User: The target is an ATP-citrate synthase/succinyl-CoA ligase C-terminal domain-containing protein from Opisthokonta. The binder is an 80-residue minibinder.
Target sequence: MRCDVIAEGIIAAAKDLNINIPIVCRLQGTNVNEARDLIKKSGLRIIPRHDLDEAANLSVNLAKIISLAREVNMGVQFEIPDEAK
Starting binder: MLKVYPEVFGNGNVLYIRLTDDDGGETVFIIAAPKLKKAAKKLEKKASSLEFSDDEEEFIEELADFFKDVFKDIKEEQNQ

The predicted pose of the binder on its target:
């Protein structure tokens, strides 16, 4: 699986729809580093992790944050700092 | 051949979209949102009939169209 081609597809969709929902991913195949670079350059809230359990735990925590914000009728916008990649 | 396997967890607030190919490659996208059960069911139906081109540029466009539909379904469900 060419992970860079997969990344190009999801990046194009997220940009076209102006998506601000955080997406966590685990990439496994060929061109993984290229895919991570495309994601980084895109500026989108797509967060790669090597470990699937870590990716899952992060996603659960993101869901909790979003749900709490909605309980108080507030939106949440995530920023991904450079060191969190 | 790329195959898509969706699954929802955490009382409908975590959606896994697993993509596999015939060469043992795997990419998982995980989306967190308050309500994902309806979007996941729609994705399951779409996944059963997906066919992707061998041409790389067409494949990327087809992937983008697929993810756009997924994101639209997710956005609609959050407003219900």
């Amino acid at each position: 699986m060419r992970c860079d081609v997969i990344a190009e597809g999801i990046i194009a969709a997220a940009k076209d729809l102006n998506i601000n929902i955080p997406i966590v991913c685990r990439l496994q195949g060929t061109n993984v580093n290229e895919a991570r670079d495309l994601i980084k350059k895109s500026g989108l809230r797509i967060i790669p992790r090597h470990d699937l359990d870590e990716a899952a735990n992060l996603s659960v925590n993101l869901a909790k944050i979003i749900s709490l914000a909605r309980e108080v009728n507030m939106g949440v916008q995530f920023e991904i700092p450079d060191e969190a990649k | 051949m790329l195959k898509v396997y969706p699954e929802v967890f955490g009382n409908g607030n975590v959606l896994y979209i697993r993509l596999t190919d015939d060469d043992g490659g795997e990419t998982v996208f995980i989306i967190a949102a308050p309500k994902l059960k309806k979007a996941a069911k729609k994705l399951e139906k779409k996944a059963s009939s997906l066919e992707f081109s061998d041409d790389e540029e067409e494949f990327i466009e087809e992937l983008a169209d697929f993810f756009k539909d997924v994101f639209k379904d997710i956005k609609e469900e959050q407003n219900q």
What does the target site look like?

Expert: It is largely nonpolar. One target helix offers Val5, Ile6, Ile10 and Ala13; another offers Leu52, Ala55, Ser59, Leu62 and Ala63. Between them runs a strand, Ile23 to Arg26. Charges dot the edges: Arg2, Asp16, Arg26 and Arg70. The binder lays its third strand along the target strand and its second helix over the first target helix. Structures and outcomes here are all computed, not measured in a lab. Each variant is compared with the current lead, which at first is the starting binder.

User: Take D21M + A32W. What do those binder residues do beforehand?

Expert: Asp21, on strand 2, hydrogen-bonds through its side chain to the backbone of target Met1. Ala32, on strand 3, sits against target Leu62 and Ala63. The double variant scores below the current lead, which stays unchanged. Met21 still touches Met1 but loses the hydrogen bond, while Trp32 trades Leu62 for Ile66. Tryptophan's bulk may suit this close-fitting spot poorly, though the pair can't be separated.

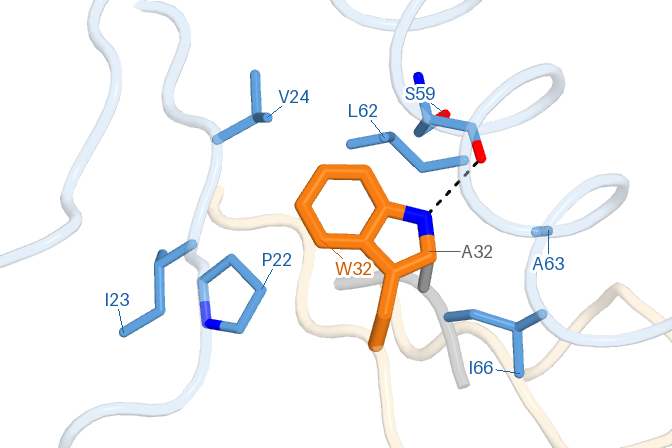
A32W, with the old side chain in gray, the new one in orange and target residues including Leu62, Ala63 and Ile66 in blue. Only one of the repeated predictions is pictured each time, with dashes for its possible hydrogen bonds; the description keeps to bonds found in a majority of the models.

User: And F29S + K68M?

Expert: Binder Phe29, on strand 3, reaches target Ile6, Ile10, Ile23 and Cys25. Lys68, on helix 2, forms a salt bridge with target Asp16 and lies against Ala13 and Leu17. Together, these mutations are predicted to destabilize the complex severely, so neither is kept. Ser29 makes only slight contact with the target, and Met68 keeps its neighbors but not the salt bridge. A likely reason is that serine is too small and polar to replace phenylalanine among these nonpolar residues.

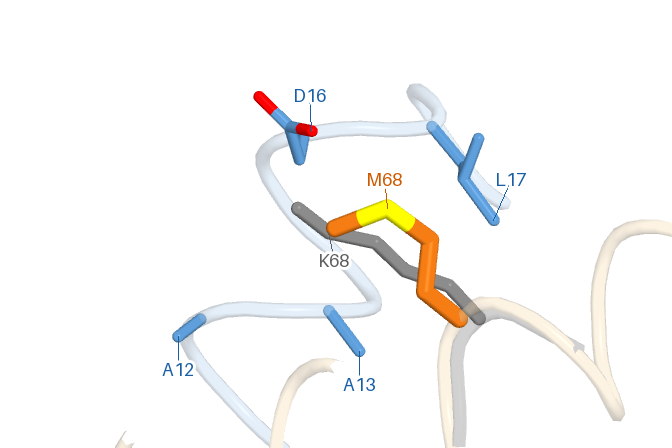
K68M beside target Ala13, Asp16 and Leu17.

User: What about I60M + F67L, both on the binder's helix 2?

Expert: Ile60 touches target Val5 and Glu8, and Phe67 touches target Ile10. The variant is predicted to be neutral, and the lead carries on without it. Met60 and Leu67 keep exactly those contacts, probably because each swap exchanges one nonpolar side chain for another.

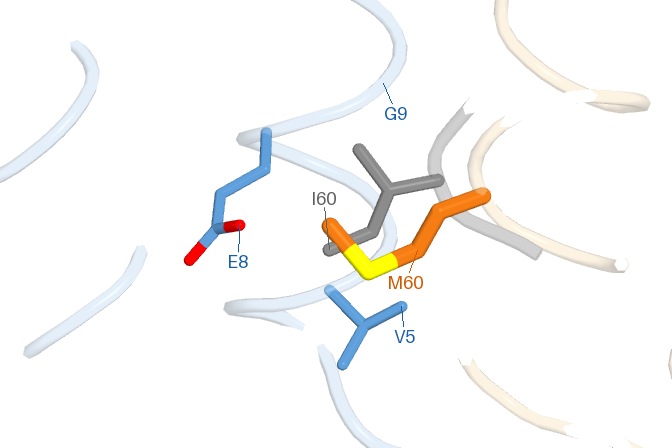
I60M beside target Val5, Glu8 and Gly9.

User: Now E56K + F67Y, on the same helix?

Expert: Glu56 pairs with target Arg2 and also touches Val5; Phe67 rests on Ile10. This variant comes out behind in the prediction, so both original residues remain. Lys56 now places a positive charge near positively charged Arg2, a plausible source of repulsion. Tyr67 keeps Ile10 and adds Gly9, but its own effect can't be isolated.

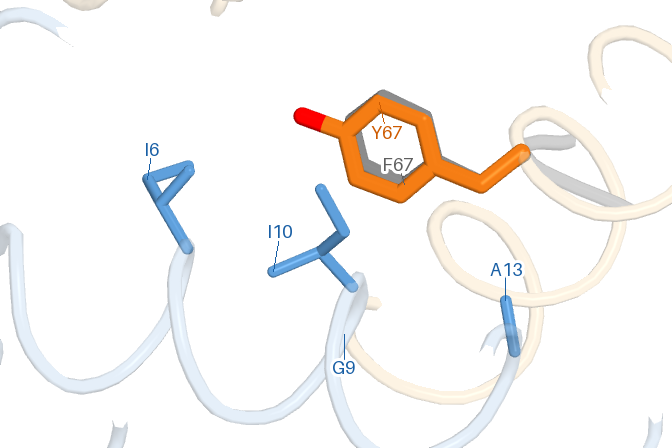
F67Y beside target Gly9, Ile10 and Ala13.

User: How does P34F + K68R fare?

Expert: Pro34, in a binder loop, contacts target Ile66 and Arg70. Lys68 has its salt bridge with Asp16 and its contacts with Ala13 and Leu17. The prediction shows no real change, and the lead stays put. Phe34 keeps Arg70 but not Ile66. Arg68 still pairs with Asp16, as expected when one positive side chain replaces another.

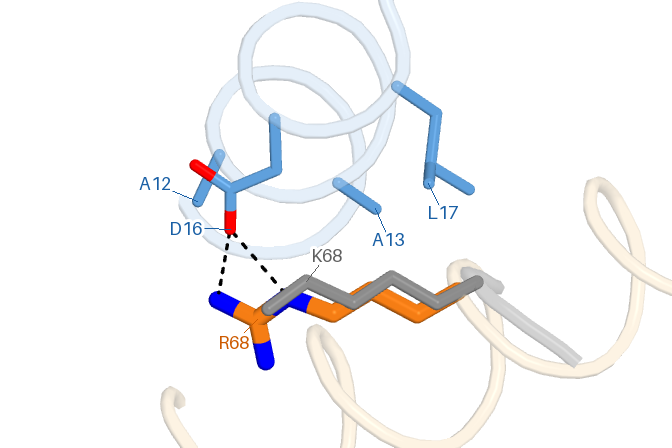
K68R beside target Ala13, Asp16 and Leu17.

User: D21Q + I60L revisits two positions. What happens there?

Expert: In the lead, Asp21 holds the Met1 backbone through its side chain, and Ile60 touches target Val5 and Glu8. The variant scores level with the lead and isn't adopted. Gln21 touches Met1 without the hydrogen bond, and Leu60 keeps only Glu8. Binder Asp23 now hydrogen-bonds to the Met1 backbone, which may compensate.

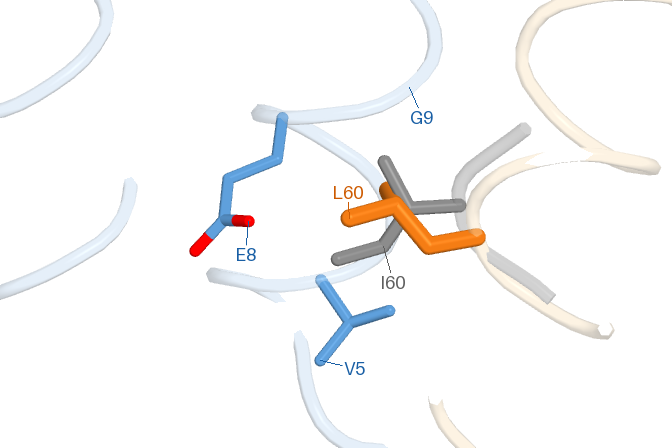
I60L beside target Val5, Glu8 and Gly9.

User: Next, V28A + K68S?

Expert: Val28, on strand 3, shares a backbone-to-backbone hydrogen bond with target Arg26, and its side chain meets Leu52. Lys68 is the partner of Asp16. The variant is predicted to bind worse, so the lead is unchanged. Ala28 keeps the backbone bond but loses Leu52; Ser68 loses the salt bridge and has only faint contact with Ala13 and Leu17. Both replacements are probably too short to make up the lost contacts.

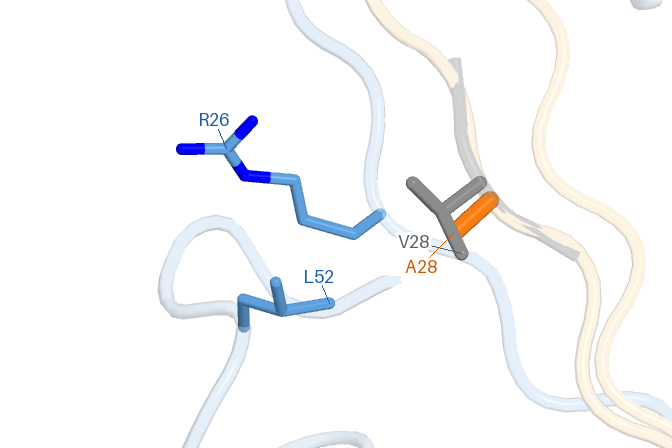
V28A beside target Arg26 and Leu52.

User: Consider L19F + G25D, on neighboring strands of the binder.

Expert: Leu19 touches target Ile6, while Gly25 lies near Met1 and Gln28 with little contact. This one is predicted to bind better, and both mutations enter the new lead. Phe19 now rests on Met1. Asp25 hydrogen-bonds through its side chain to the Met1 backbone and also meets Gln28 and Gly29. The added contact around Met1 may help, but the pair doesn't show which mutation matters more.

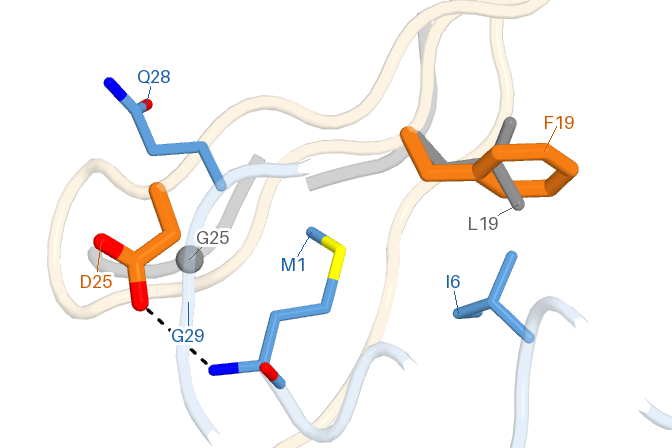
L19F and G25D around target Met1, Ile6, Gln28 and Gly29.

User: From that lead, what does F19Y + A32V do?

Expert: Phe19 contacts target Met1, and Ala32 still sits against Leu62 and Ala63. The variant is predicted to be strongly deleterious, and the lead keeps Phe19 and Ala32. Yet Tyr19 still touches Met1, and Val32 keeps both neighbors while adding Ser59 and a backbone hydrogen bond with Pro22. The contacts don't explain the drop.

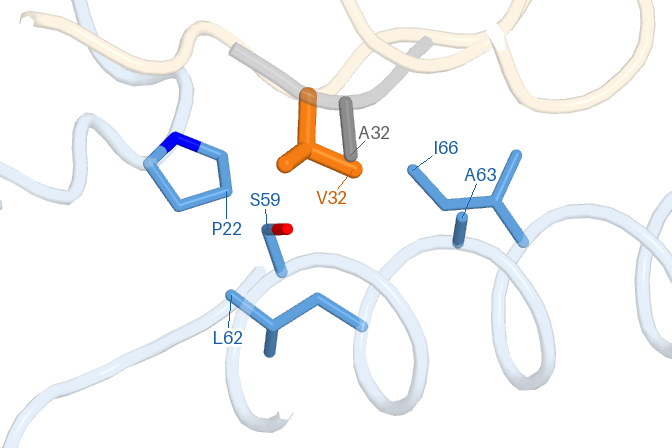
A32V beside target Pro22, Ser59, Leu62 and Ala63.

User: And D25V + T27Q?

Expert: Asp25 holds the Met1 backbone and touches Met1, Gln28 and Gly29. Thr27 contacts target Leu27 and hydrogen-bonds through its side chain to the backbone of Gln28. The pair comes out behind in the prediction and is dropped. Val25 loses its hydrogen bond and Gly29; Gln27 keeps its bond and gains contact with Met1 and Gln28. Losing the polar link at position 25 may contribute.

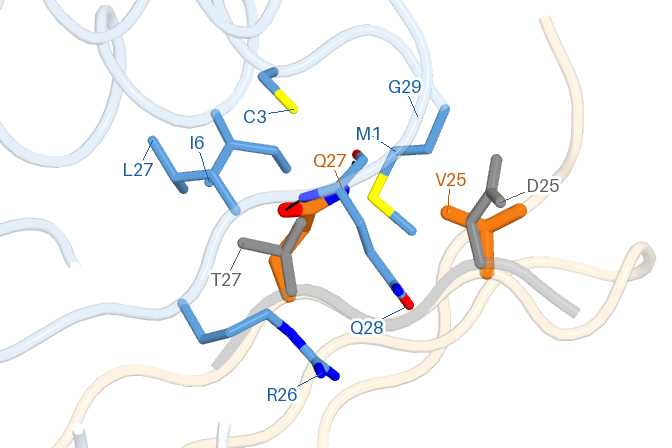
D25V and T27Q around target Met1, Leu27, Gln28 and Gly29.

User: What about E26R + F29L?

Expert: Glu26 forms a salt bridge with target Arg26, plus backbone hydrogen bonds to Arg26 and Gln28. Phe29 reaches Ile6, Ile10, Ile23 and Cys25. This variant scores far below the lead, which stands. Arg26 of the binder keeps the backbone bonds but now faces an arginine of the same charge, and Leu29 retains only Ile10 and Ile23. Lost charge pairing and a smaller nonpolar side chain could both contribute.

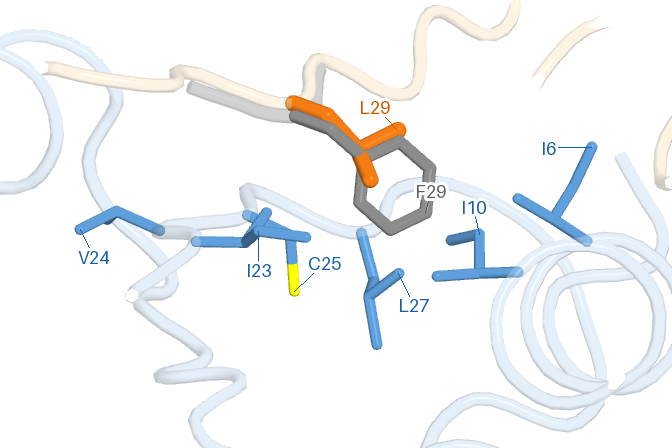
F29L beside target Ile6, Ile10, Ile23 and Cys25.

User: Then D21Y + E26V?

Expert: Asp21 bonds to the Met1 backbone, and Glu26 pairs with target Arg26. The prediction is a heavy loss, so neither mutation is retained. Tyr21 touches Met1 without the hydrogen bond; Val26 keeps its backbone bonds but has no charge to offer Arg26. The loss of two polar links is a reasonable explanation.

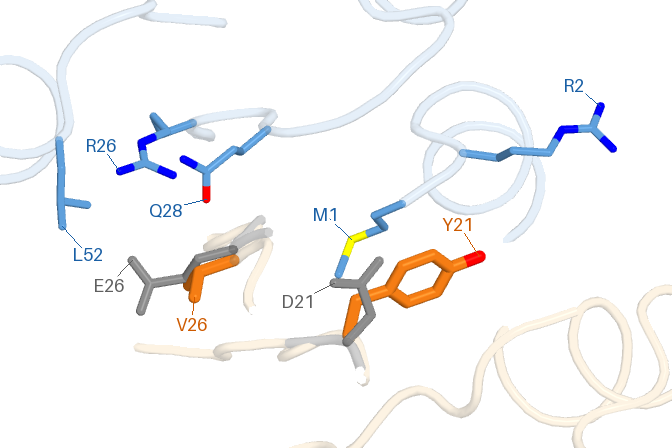
D21Y and E26V around target Met1, Arg26 and Gln28.

User: How about D25G + D73E?

Expert: Asp25 has its Met1 bond and its contacts with Gln28 and Gly29, whereas Asp73, on helix 2, has no steady target contact. The variant is predicted to be neutral, and the lead keeps both aspartates. Gly25 has only slight contact with Met1 and Gln28, and Glu73 still has no steady partner. The interactions of Asp25 therefore may not be essential.

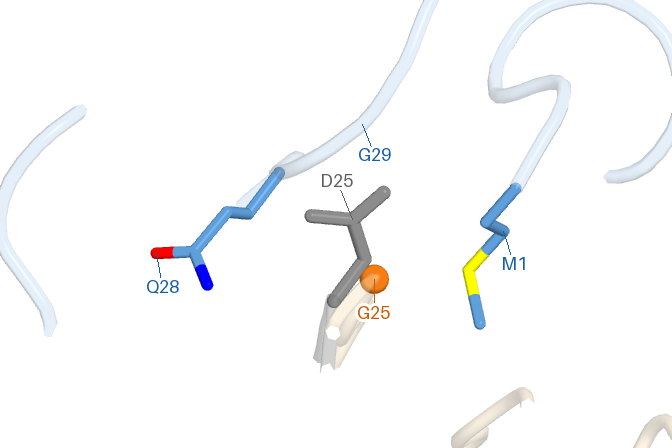
D25G beside target Met1, Gln28 and Gly29.

User: Now P34Y + F59L?

Expert: Pro34 contacts target Ile66 and Arg70; Phe59, on helix 2, contacts Val5 and Ile6. The pair comes out ahead in the prediction and becomes the current lead. Tyr34 touches Arg70 alone, and Leu59 touches Val5 alone. With fewer direct contacts at both positions, the contacts leave the gain unexplained, and neither mutation can claim it.

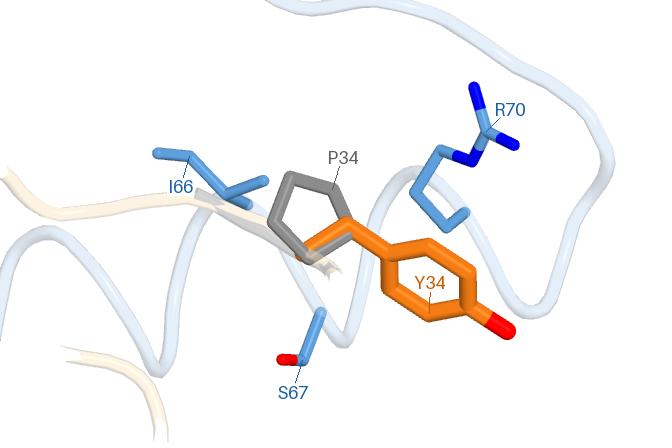
P34Y beside target Ile66, Ser67 and Arg70.

User: With those in place, what does V28D + I30F do?

Expert: Val28 meets target Leu52, and Ile30 touches Ala55, Ala56 and Ser59; both also make backbone hydrogen bonds to the target strand. The variant is predicted to destabilize the complex, and the lead holds. Asp28 adds a salt bridge with Arg26, and Phe30 adds Val24 and Leu52, so the contacts alone don't account for the loss. One possibility is that a charge is costly beside nonpolar Leu52.

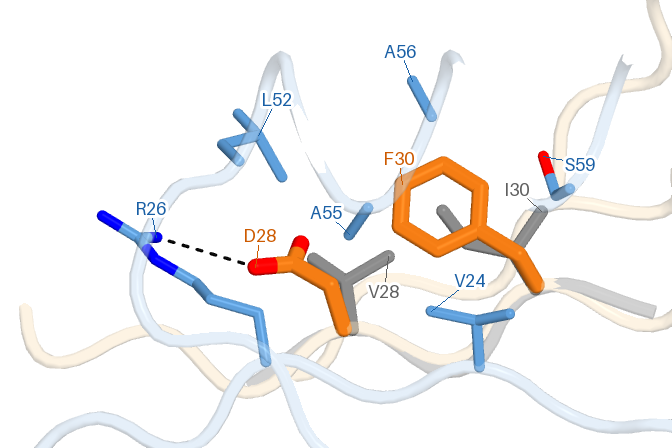
V28D and I30F around target Val24, Arg26, Leu52 and Ala55.

User: And T27V + I60Y?

Expert: Thr27 touches target Leu27 and bonds to the Gln28 backbone, while Ile60 touches Val5 and Glu8. The scores barely differ, and the lead is kept. Val27 loses the hydrogen bond but contacts Met1 and Leu27. Tyr60 gives up Val5 for Gly9 and Ala12, keeping Glu8. New nonpolar contacts may offset what is lost.

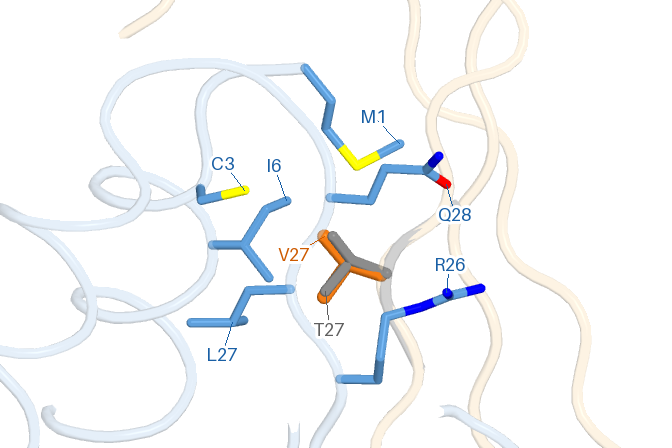
T27V beside target Met1, Leu27 and Gln28.

User: Which design is best overall, and what does this target want from a binder?

Expert: The best is the lead carrying L19F, G25D, P34Y and F59L, predicted to bind far better than the starting design.
Best design: MLKVYPEVFGNGNVLYIRFTDDDGDETVFIIAAYKLKKAAKKLEKKASSLEFSDDEEELIEELADFFKDVFKDIKEEQNQ

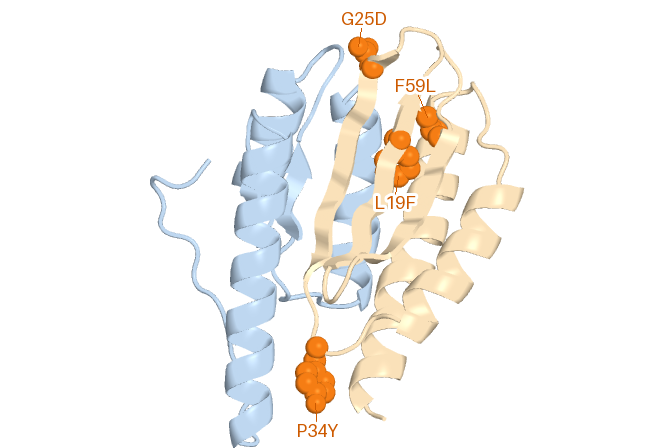
The whole complex, with the target pale blue, the binder pale orange and the side chains changed from the start shown as orange spheres.

The predictions favor a nonpolar core with charges matched at its edges. On strand 3, position 29 appears to want a large aromatic side chain: serine and leucine both accompany heavy losses. Position 28 favors valine against Leu52 over alanine or aspartate, and position 32 favors small alanine over valine or tryptophan. Glu26 suits target Arg26; avoid arginine or valine there. On helix 2, keep a positive charge at 68 for Asp16 and a negative one at 56 for Arg2. Position 60 is forgiving, accepting methionine, leucine or tyrosine.

Near Met1, phenylalanine at 19 belongs to a favorable pair, but Asp25 looks dispensable, since glycine there is neutral. Asp21 is a sound default, although glutamine is tolerated. Tyr34 and Leu59 are favored only as a pair. Because nearly every variant combines two mutations, these single-position lessons remain tentative.